Side-chain substitutions in a minibinder against a bacterial deaminase-reductase domain

Target sequence: MKSKIICHMMSSVDGGLLPERLSKHFRGKSMDELGELYFQLGDNFQCDALLVGRNTLNEFFIPAIFANNNYQPTENFETHISIDEGKKTTIVLDSAGKTSYEISNDYDNNIIAILGEQVSDEYLSHLRNHNVSYLFAGKDGNDLTLAVDKLRLEFNINNLLLEGGGIINGAFLKAGLITELSLMIYPGIDGLKGAPTIFDYLGTQDELPAFGQALEYISTEVLEDGIVWIRYNFHKI

Starting minibinder sequence: RRFRADLLPLFDDEAELDDFLDRYGFFFVSFLYYPFFGIRSFLNNPAVQERFFDKLEERFGDSDNPVLQRLRRRLRR

Modelled complex:
């Protein structure tokens, strides 16, 4: 069975991801209500876990940077599992292993870190000490097909809610792993060049990350306050 | 607005809370969801509170905002 991966994003009319740069609501939800709606619609998919890139954490939370006291690269690439079945699960793409989890010993969610092989034994001990699960996704942590396979085979995580940011969404798009797009279009405009967008693949100018893929329309729903919710299936052609 | 009742005691009145949520609300909700905390962790864990204010300063540059200074002081009681 292949994993179901739903890319769930909210953007302005012009595809921007920075809510504080957008034009204000005409008669709309407060910014906290908008955030709650986004997470509620994501929760309605009933995915096994949500998946985010480290850039999304940096935009909304300053995770402490883990400082190695004595760096020693690991030689053990076994998956570590520390899952409480009563908790929701969040997966973080953190290839370089930069996130410190020292802020708490009791997170509300299970956490799974997707790592590259260059992390230290000290960092892995830090993750284990804070009950953070981890898996390795190739040498540089970017083998997304391997990561998704390990999530399915070792964690029994078959359905993923991919919540960005645009760089990780772009990487999943390039890998051909996305099965559905769920896009909330907020009636606002960024308008300034260079805003991060819903798909922002980090590649060269002659790359075509969406090549060989097509979108099949599923549905459109106009939500309160003029938010347009659009869904598409991905197909390989 | 499920956490509004938990937040209101930290503000002078509903208008002050509304102004806070209008400016910072999307960030605040996202902060609670992505670092894997709920409203109770925000209210009770000083390290979580400090990270929140550090990120607010980095993102908005609002260190002199008296509403934020009062919120920070009231969370520390």

The target was a Bacteroidota protein containing a bifunctional deaminase-reductase C-terminal domain. Its site combined hydrophobic residues such as Met31, Phe39, Val52, Phe60 and Phe61 with acidic ones such as Glu20, Asp32, Glu36 and Glu163. The 77-residue binder met it mainly through its second and fourth helices and the loop after the second.

All structures and binding effects described here were computed, and none was measured. Each variant was compared with the parent sequence, meaning the best design up to that point. Substitutions always refer to the binder.

1. Arg2Tyr/Ser30Val/Phe31Val changed an arginine that grazed target Glu36 and two residues lying against target Phe60 and Phe61, respectively. The modelled interaction got weaker. Val30 reached target Phe39, but Val31 only brushed the two rings, and binder Phe26 lost several contacts. Shrinking position 31 may have loosened the aromatic packing.

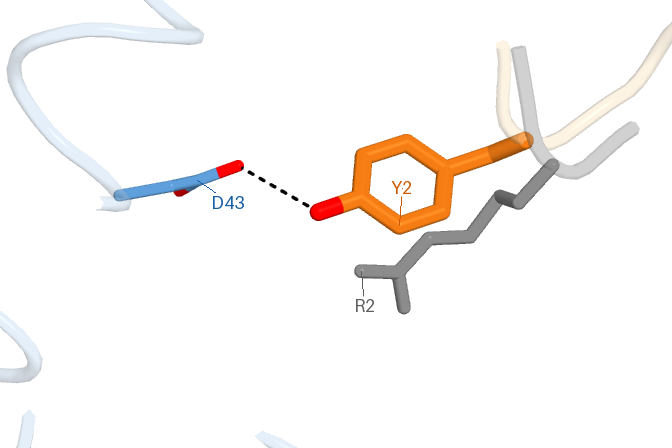
Arg2Tyr near target Asp43, with the old binder laid onto the new pose; close-ups show old side chains in gray, new ones in orange and target residues in blue. Only one of the repeated predictions is pictured each time, with dashes for its possible hydrogen bonds; the description keeps to bonds found in a majority of the models.

2. Asp22Ser/Phe31Asp/Lys55Arg replaced a marginal aspartate, the ring against target Phe61, and a lysine that bonded to the target's Asn58 backbone and lay along residues 59–62. The variant was inferior by the score. The binder shifted, Arg55 kept almost none of the lysine's contacts, and Asp31 sat against target Phe60, probably a poor neighbor for a charge.

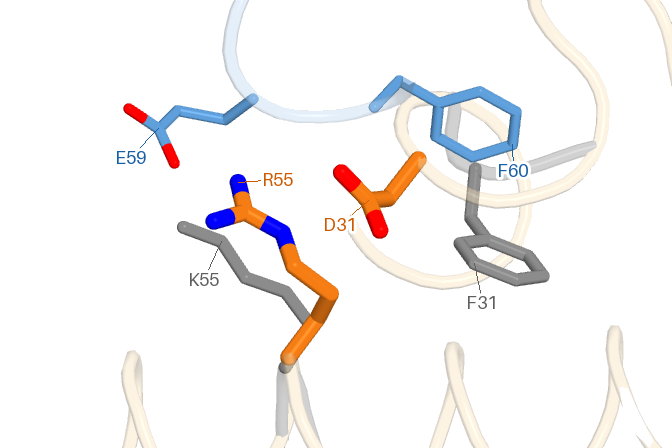
Lys55Arg and Phe31Asp with target Glu59 and Phe60, the old binder laid onto the new pose.

3. Phe26Glu/Arg51Phe/Lys55Gly altered Lys55 again, an arginine on target Phe61 and Ala64, and a ring nestled among target Met10, Pro19, Met31, Leu34, Gly35 and Phe60. This was predicted to destabilize the complex severely. No reliable binding arrangement emerged. Putting a carboxylate in that greasy pocket was a plausible cause, as was removing the lysine.

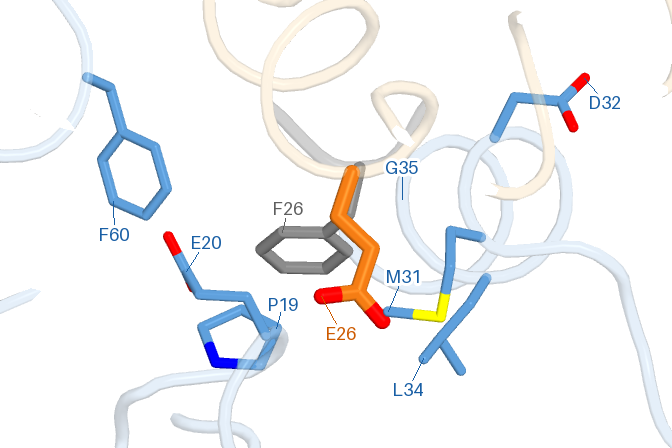
Phe26Glu among target Pro19, Met31, Leu34 and Phe60, with the variant laid onto the earlier design's pose.

4. Arg1Ser/Pro35Gly/Glu58Lys exchanged an arginine paired with target Asp32 and Glu33, a proline on target Phe61, and a glutamate just reaching target Ile62. The modelled interaction got stronger, and this variant became the parent sequence. Ser1 hydrogen-bonded to target Asp32, while binder Ser30 and Phe60 picked up target Phe39 and Glu20, respectively. Gly35 may have let the helix end settle, but no substitution could be credited alone.

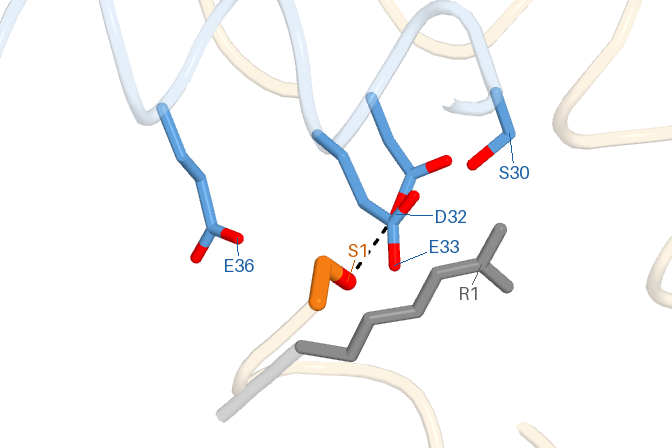
Arg1Ser beside target Ser30, Asp32, Glu33 and Glu36.

5. Phe27Ser/Phe31Lys/Val48Ile changed the rings covering target Phe60 and Phe61, plus a valine at the edge of target Ile103. It was expected to hurt greatly. The binder could no longer be placed with confidence, probably because two polar side chains made a poor cover for the aromatic patch.

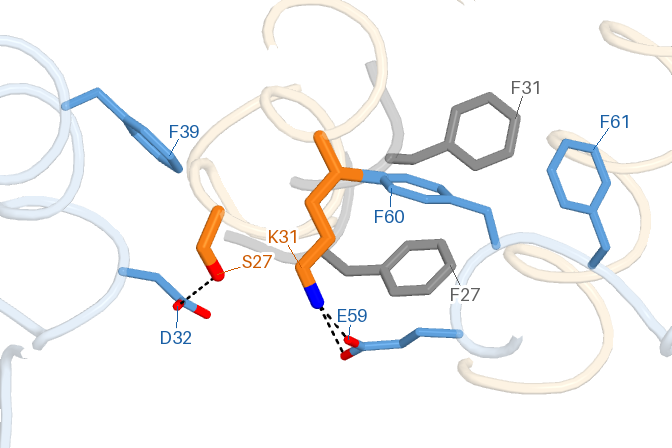
Phe31Lys and Phe27Ser with target Phe39, Glu59, Phe60 and Phe61.

6. Leu21Val/Gly25His/Tyr34Arg involved two residues near target Asp32 and a tyrosine that contacted target Phe39, Val52 and Thr56 while hydrogen-bonding to Glu163. By the score, the variant was far inferior. His25 bonded to target Asp32, but Arg34 made only glancing contacts. A flexible, charged chain apparently filled this largely nonpolar pocket poorly, despite the nearby acid.

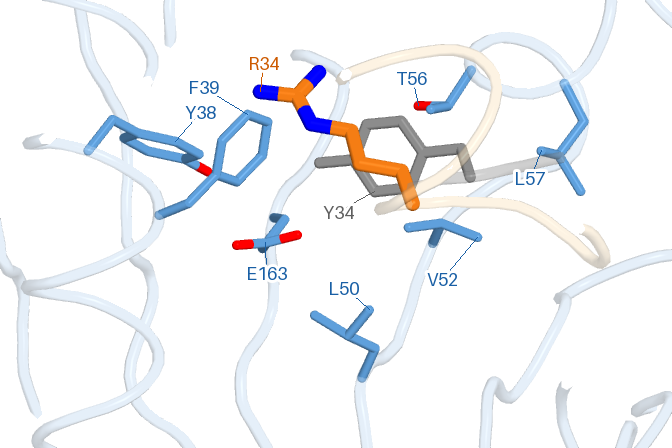
Tyr34Arg among target Phe39, Leu50, Val52, Thr56 and Glu163.

7. Gly35Ile/Phe36Ser/Arg59Gln replaced a glycine with little contact, a ring on target Thr90, Tyr107, Asn109 and Ile111, and an arginine paired with target Glu20 and Glu59. The modelled interaction became much weaker. Ile35 met target Phe61 and Ser36 bonded to target Asn109, but Gln59 offered one hydrogen bond in place of two salt bridges. Lost charge pairing or a stiffer backbone at 35 could have been responsible.

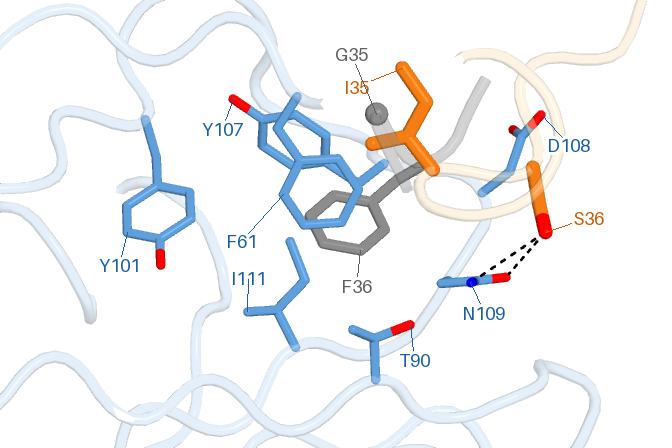
Phe36Ser and Gly35Ile with target Phe61, Tyr107, Asp108 and Asn109.

8. Asp22Leu/Tyr34Val/Phe36Asn removed the aspartate now paired with target Lys24, the pocket tyrosine and the ring beside target Tyr107. A large destabilization of the complex was predicted. Asn36 bonded to target Asn109, but the salt bridge disappeared and Val34 reached only target Phe60. Valine was probably too short to fill the pocket.

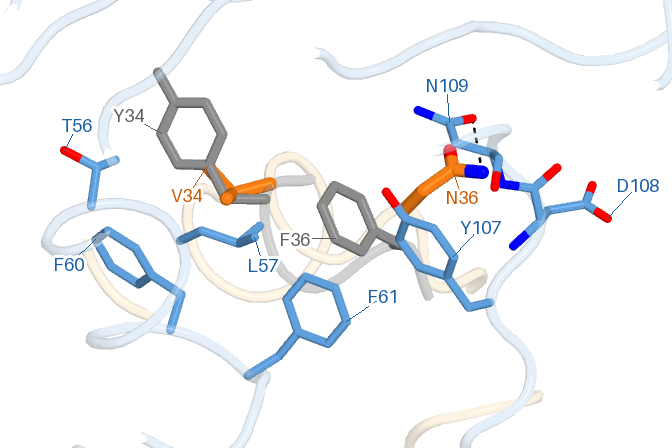
Phe36Asn and Tyr34Val with target Phe60, Tyr107, Asp108 and Asn109.

9. Tyr34Pro/Phe37Tyr/Phe60Tyr changed the pocket tyrosine, a ring on target Ile103 and Tyr107, and another on target Glu20. The combination was expected to hurt. Pro34 left the pocket empty, although binder positions 34 and 35 formed new backbone hydrogen bonds and Tyr37 bonded to the target's Phe60 backbone. These additions may have cushioned the loss.

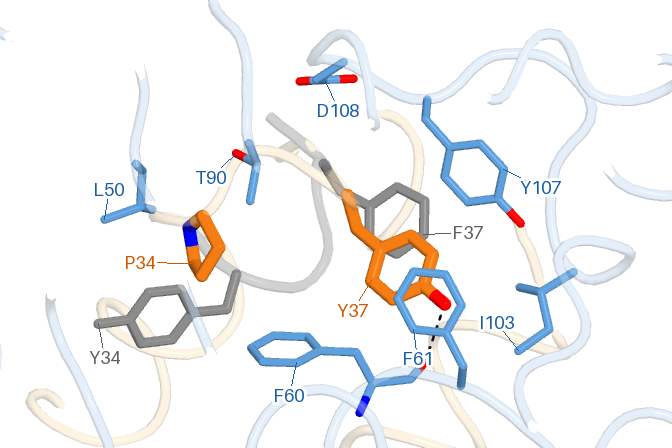
Tyr34Pro and Phe37Tyr with target Leu50, Phe60, Ile103 and Tyr107.

10. Phe3Ile/Asp13Ser/Phe36Gly replaced a ring on target Glu36, an aspartate away from the interface, and the ring beside target Tyr107. It was predicted to stabilize the complex and was carried forward as the parent sequence. The new residues made little or no contact, so direct interactions did not explain the gain. Glycine may have freed the loop in a way serine and asparagine could not, and binder Tyr34 now also touched target Leu50 and Phe60.

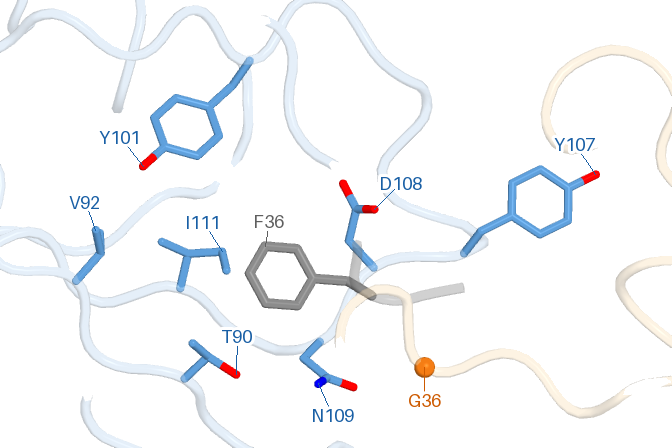
Phe36Gly near target Thr90, Tyr107, Asn109 and Ile111.

11. Ile3Ala/Tyr34Trp/Arg51Ala altered a peripheral isoleucine, the pocket tyrosine and an arginine now resting on target Ile103. The variant proved far inferior by the score. Trp34 retained most pocket contacts and the bond to target Glu163, while Ala51 largely let go of Ile103. The contacts did not account for so large a drop, though the bigger ring may have fitted awkwardly.

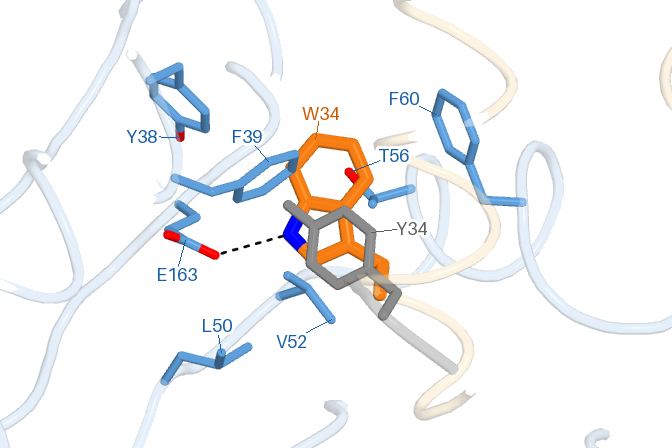
Tyr34Trp among target Phe39, Leu50, Val52, Phe60 and Glu163.

12. Leu21Lys/Phe37Asn/Asn45Asp exchanged a leucine on target Asp32, a ring now on target Phe61, and an asparagine without a steady partner. The modelled interaction weakened. Lys21 formed a salt bridge with target Asp32, but Asn37 left Phe61 and Asp45 approached target Asp106. Lost packing and charge repulsion probably outweighed the new pair.

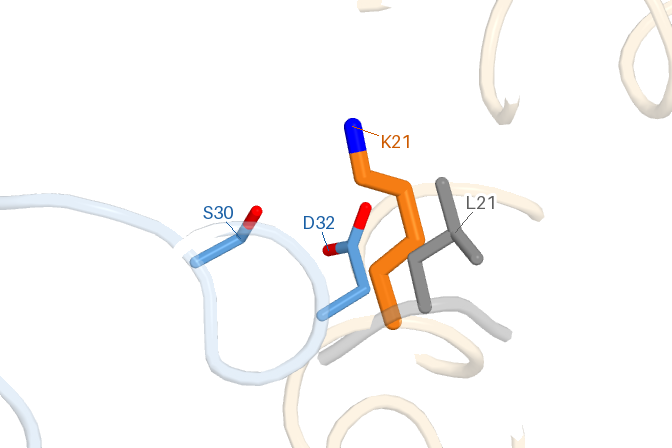
Leu21Lys beside target Ser30 and Asp32.

13. Arg23Asn/Phe27Ala/Phe60Tyr changed a noncontacting arginine, a ring on target Phe60, and the binder's own Phe60, which lay on target Glu20. This was predicted to destabilize the complex. Tyr60 kept its contact, whereas Ala27 made none, pointing to the missing ring as the likeliest cost.

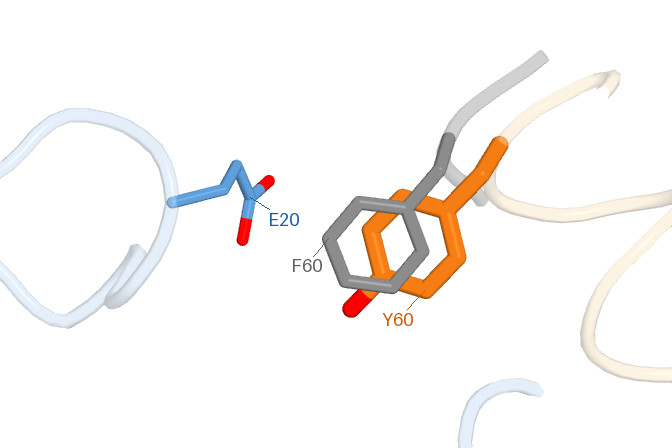
Phe60Tyr against target Glu20.

14. Ile3Val/Tyr34Ala/Lys55Ile replaced the peripheral isoleucine, the pocket tyrosine and the lysine now bonded to the target backbone at Asn58 and Ile62. It was expected to hurt badly. Ala34 touched only target Phe60, and Ile55 lay on target Glu59 and Phe60 with no side-chain hydrogen-bond donor. Two anchors appeared to have gone at once.

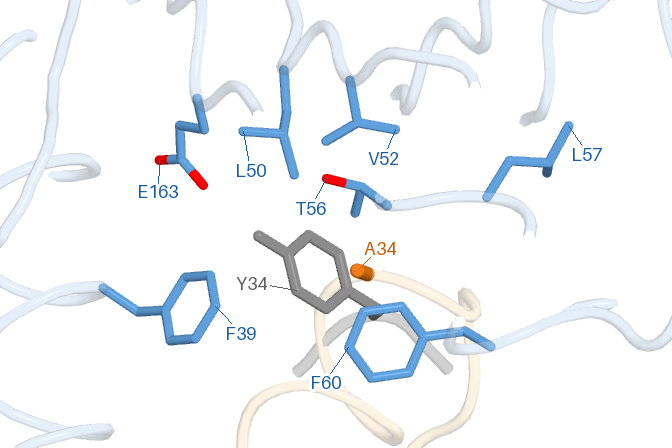
Tyr34Ala with target Phe39, Leu50, Val52, Phe60 and Glu163.

15. Ser1His/Gly25Arg/Val29Leu enlarged a serine bonded to target Asp32, a glycine skimming target Met31 and Asp32, and a valine fitted against target Asp32, Gly35, Glu36 and Phe39. The modelled interaction got far weaker. Arg25 paired with target Glu36, but Leu29 retained only that same neighbor. The extra bulk probably disturbed the close fit between the helices.

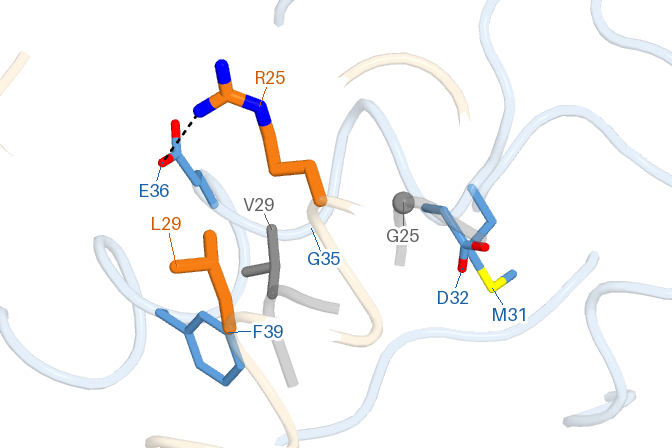
Val29Leu and Gly25Arg along target Asp32, Gly35, Glu36 and Phe39.

16. Arg2Ala/Val29Arg/Phe31Ala changed an arginine on target Glu36, the same valine, and the ring spanning target Phe60 and Phe61. The result was inferior by the score. Arg29 formed salt bridges with target Asp32 and Glu36 but lost Gly35, Ala31 lost target Phe60, and Ala2 had no partner. Added charge pairs again seemed not to repay lost packing.

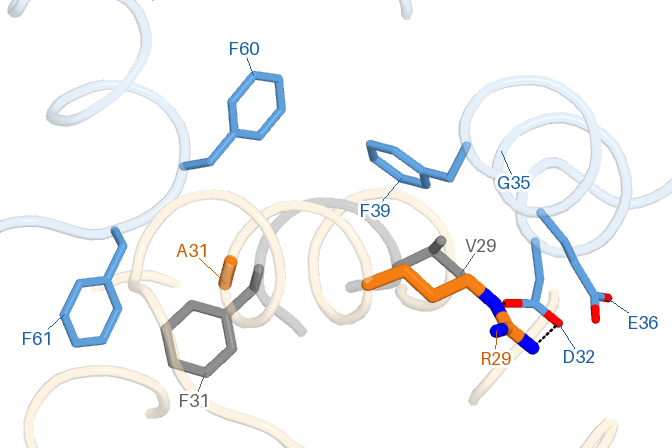
Val29Arg and Phe31Ala with target Asp32, Glu36, Phe60 and Phe61.

17. Ser1Met/Arg51His/Arg59Thr replaced the serine bonded to target Asp32, the arginine on target Ile103, and the arginine bridging target Glu20 and Glu59. The complex was predicted to be less stable. His51 added contacts with target Phe61 and Pro63, but Thr59 hardly reached the target. Losing both salt bridges was a likely reason.

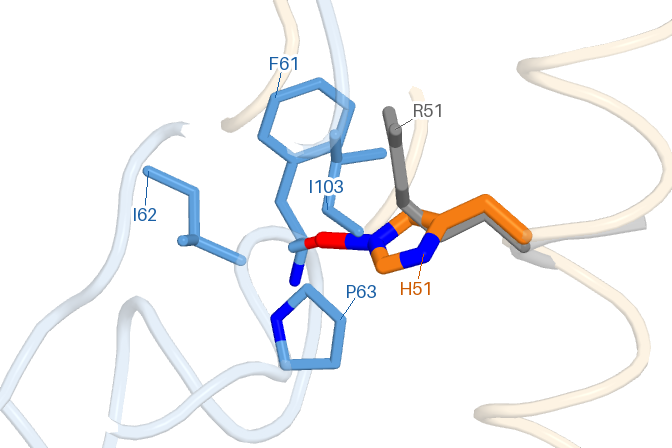
Arg51His beside target Phe61, Ile62, Pro63 and Ile103.

18. Asp22Gln/Gly25Ser/Lys55Asn altered the partner of target Lys24, the glycine near target Asp32, and the lysine bonded to the target backbone. These changes were expected to hurt substantially. Ser25 bonded to the target's Asp32 backbone, but Gln22 lost the salt bridge and Asn55 only rested on target Ile62. Asparagine probably lacked the reach for the lysine's hydrogen bonds.

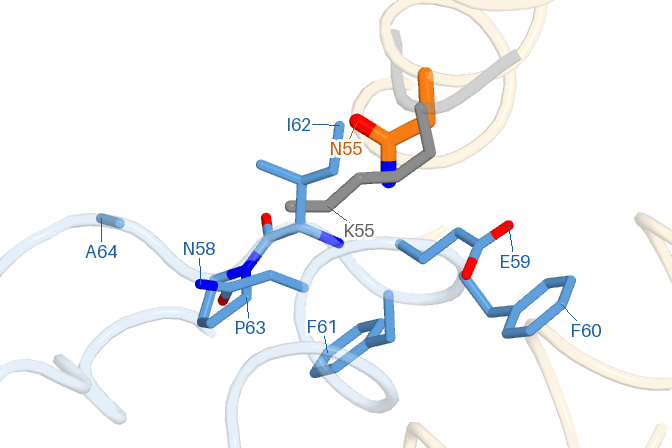
Lys55Asn along the target stretch from Asn58 to Ala64.

The best design was variant 10, which carried Arg1Ser/Phe3Ile/Asp13Ser/Pro35Gly/Phe36Gly/Glu58Lys. It was far superior to the start by the score, and its interface was predicted with confidence.

Final sequence: SRIRADLLPLFDSEAELDDFLDRYGFFFVSFLYYGGFGIRSFLNNPAVQERFFDKLEKRFGDSDNPVLQRLRRRLRR

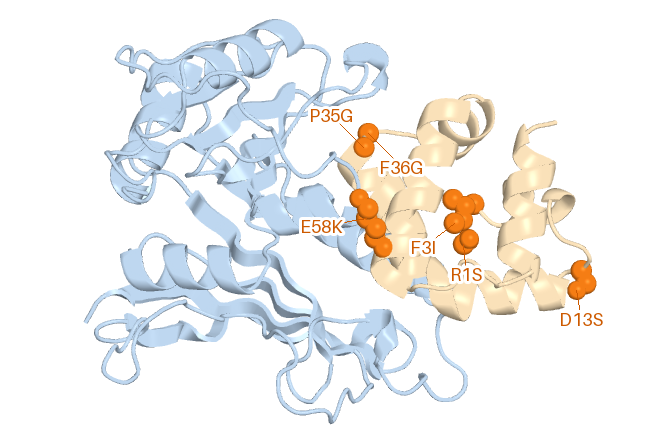
The whole final complex, with the target pale blue, the binder pale orange and side chains that differ from the start as orange spheres.

Because substitutions always came in threes, lessons about single positions remained inferences. The predictions favored an aromatic core on the binder: Phe26 in the pocket by target Met31 and Leu34, and Phe27, Phe31 and Phe37 over target Phe60 and Phe61. They also favored binder Tyr34, which both filled the pocket by target Phe39 and Val52 and bonded to Glu163. Every variant that replaced it fared worse, even with tryptophan.

Around that core, the predictions favored compact Gly25 and Val29 against the target helix, and glycines at binder positions 35 and 36. Long, basic side chains suited the fourth helix, with Lys55 reaching the target backbone and Arg59 pairing with target Glu20 and Glu59, while binder Asp22 complemented target Lys24. They disfavored small or polar replacements for the core rings, extra bulk at 25 and 29, and new salt bridges gained at the expense of close packing.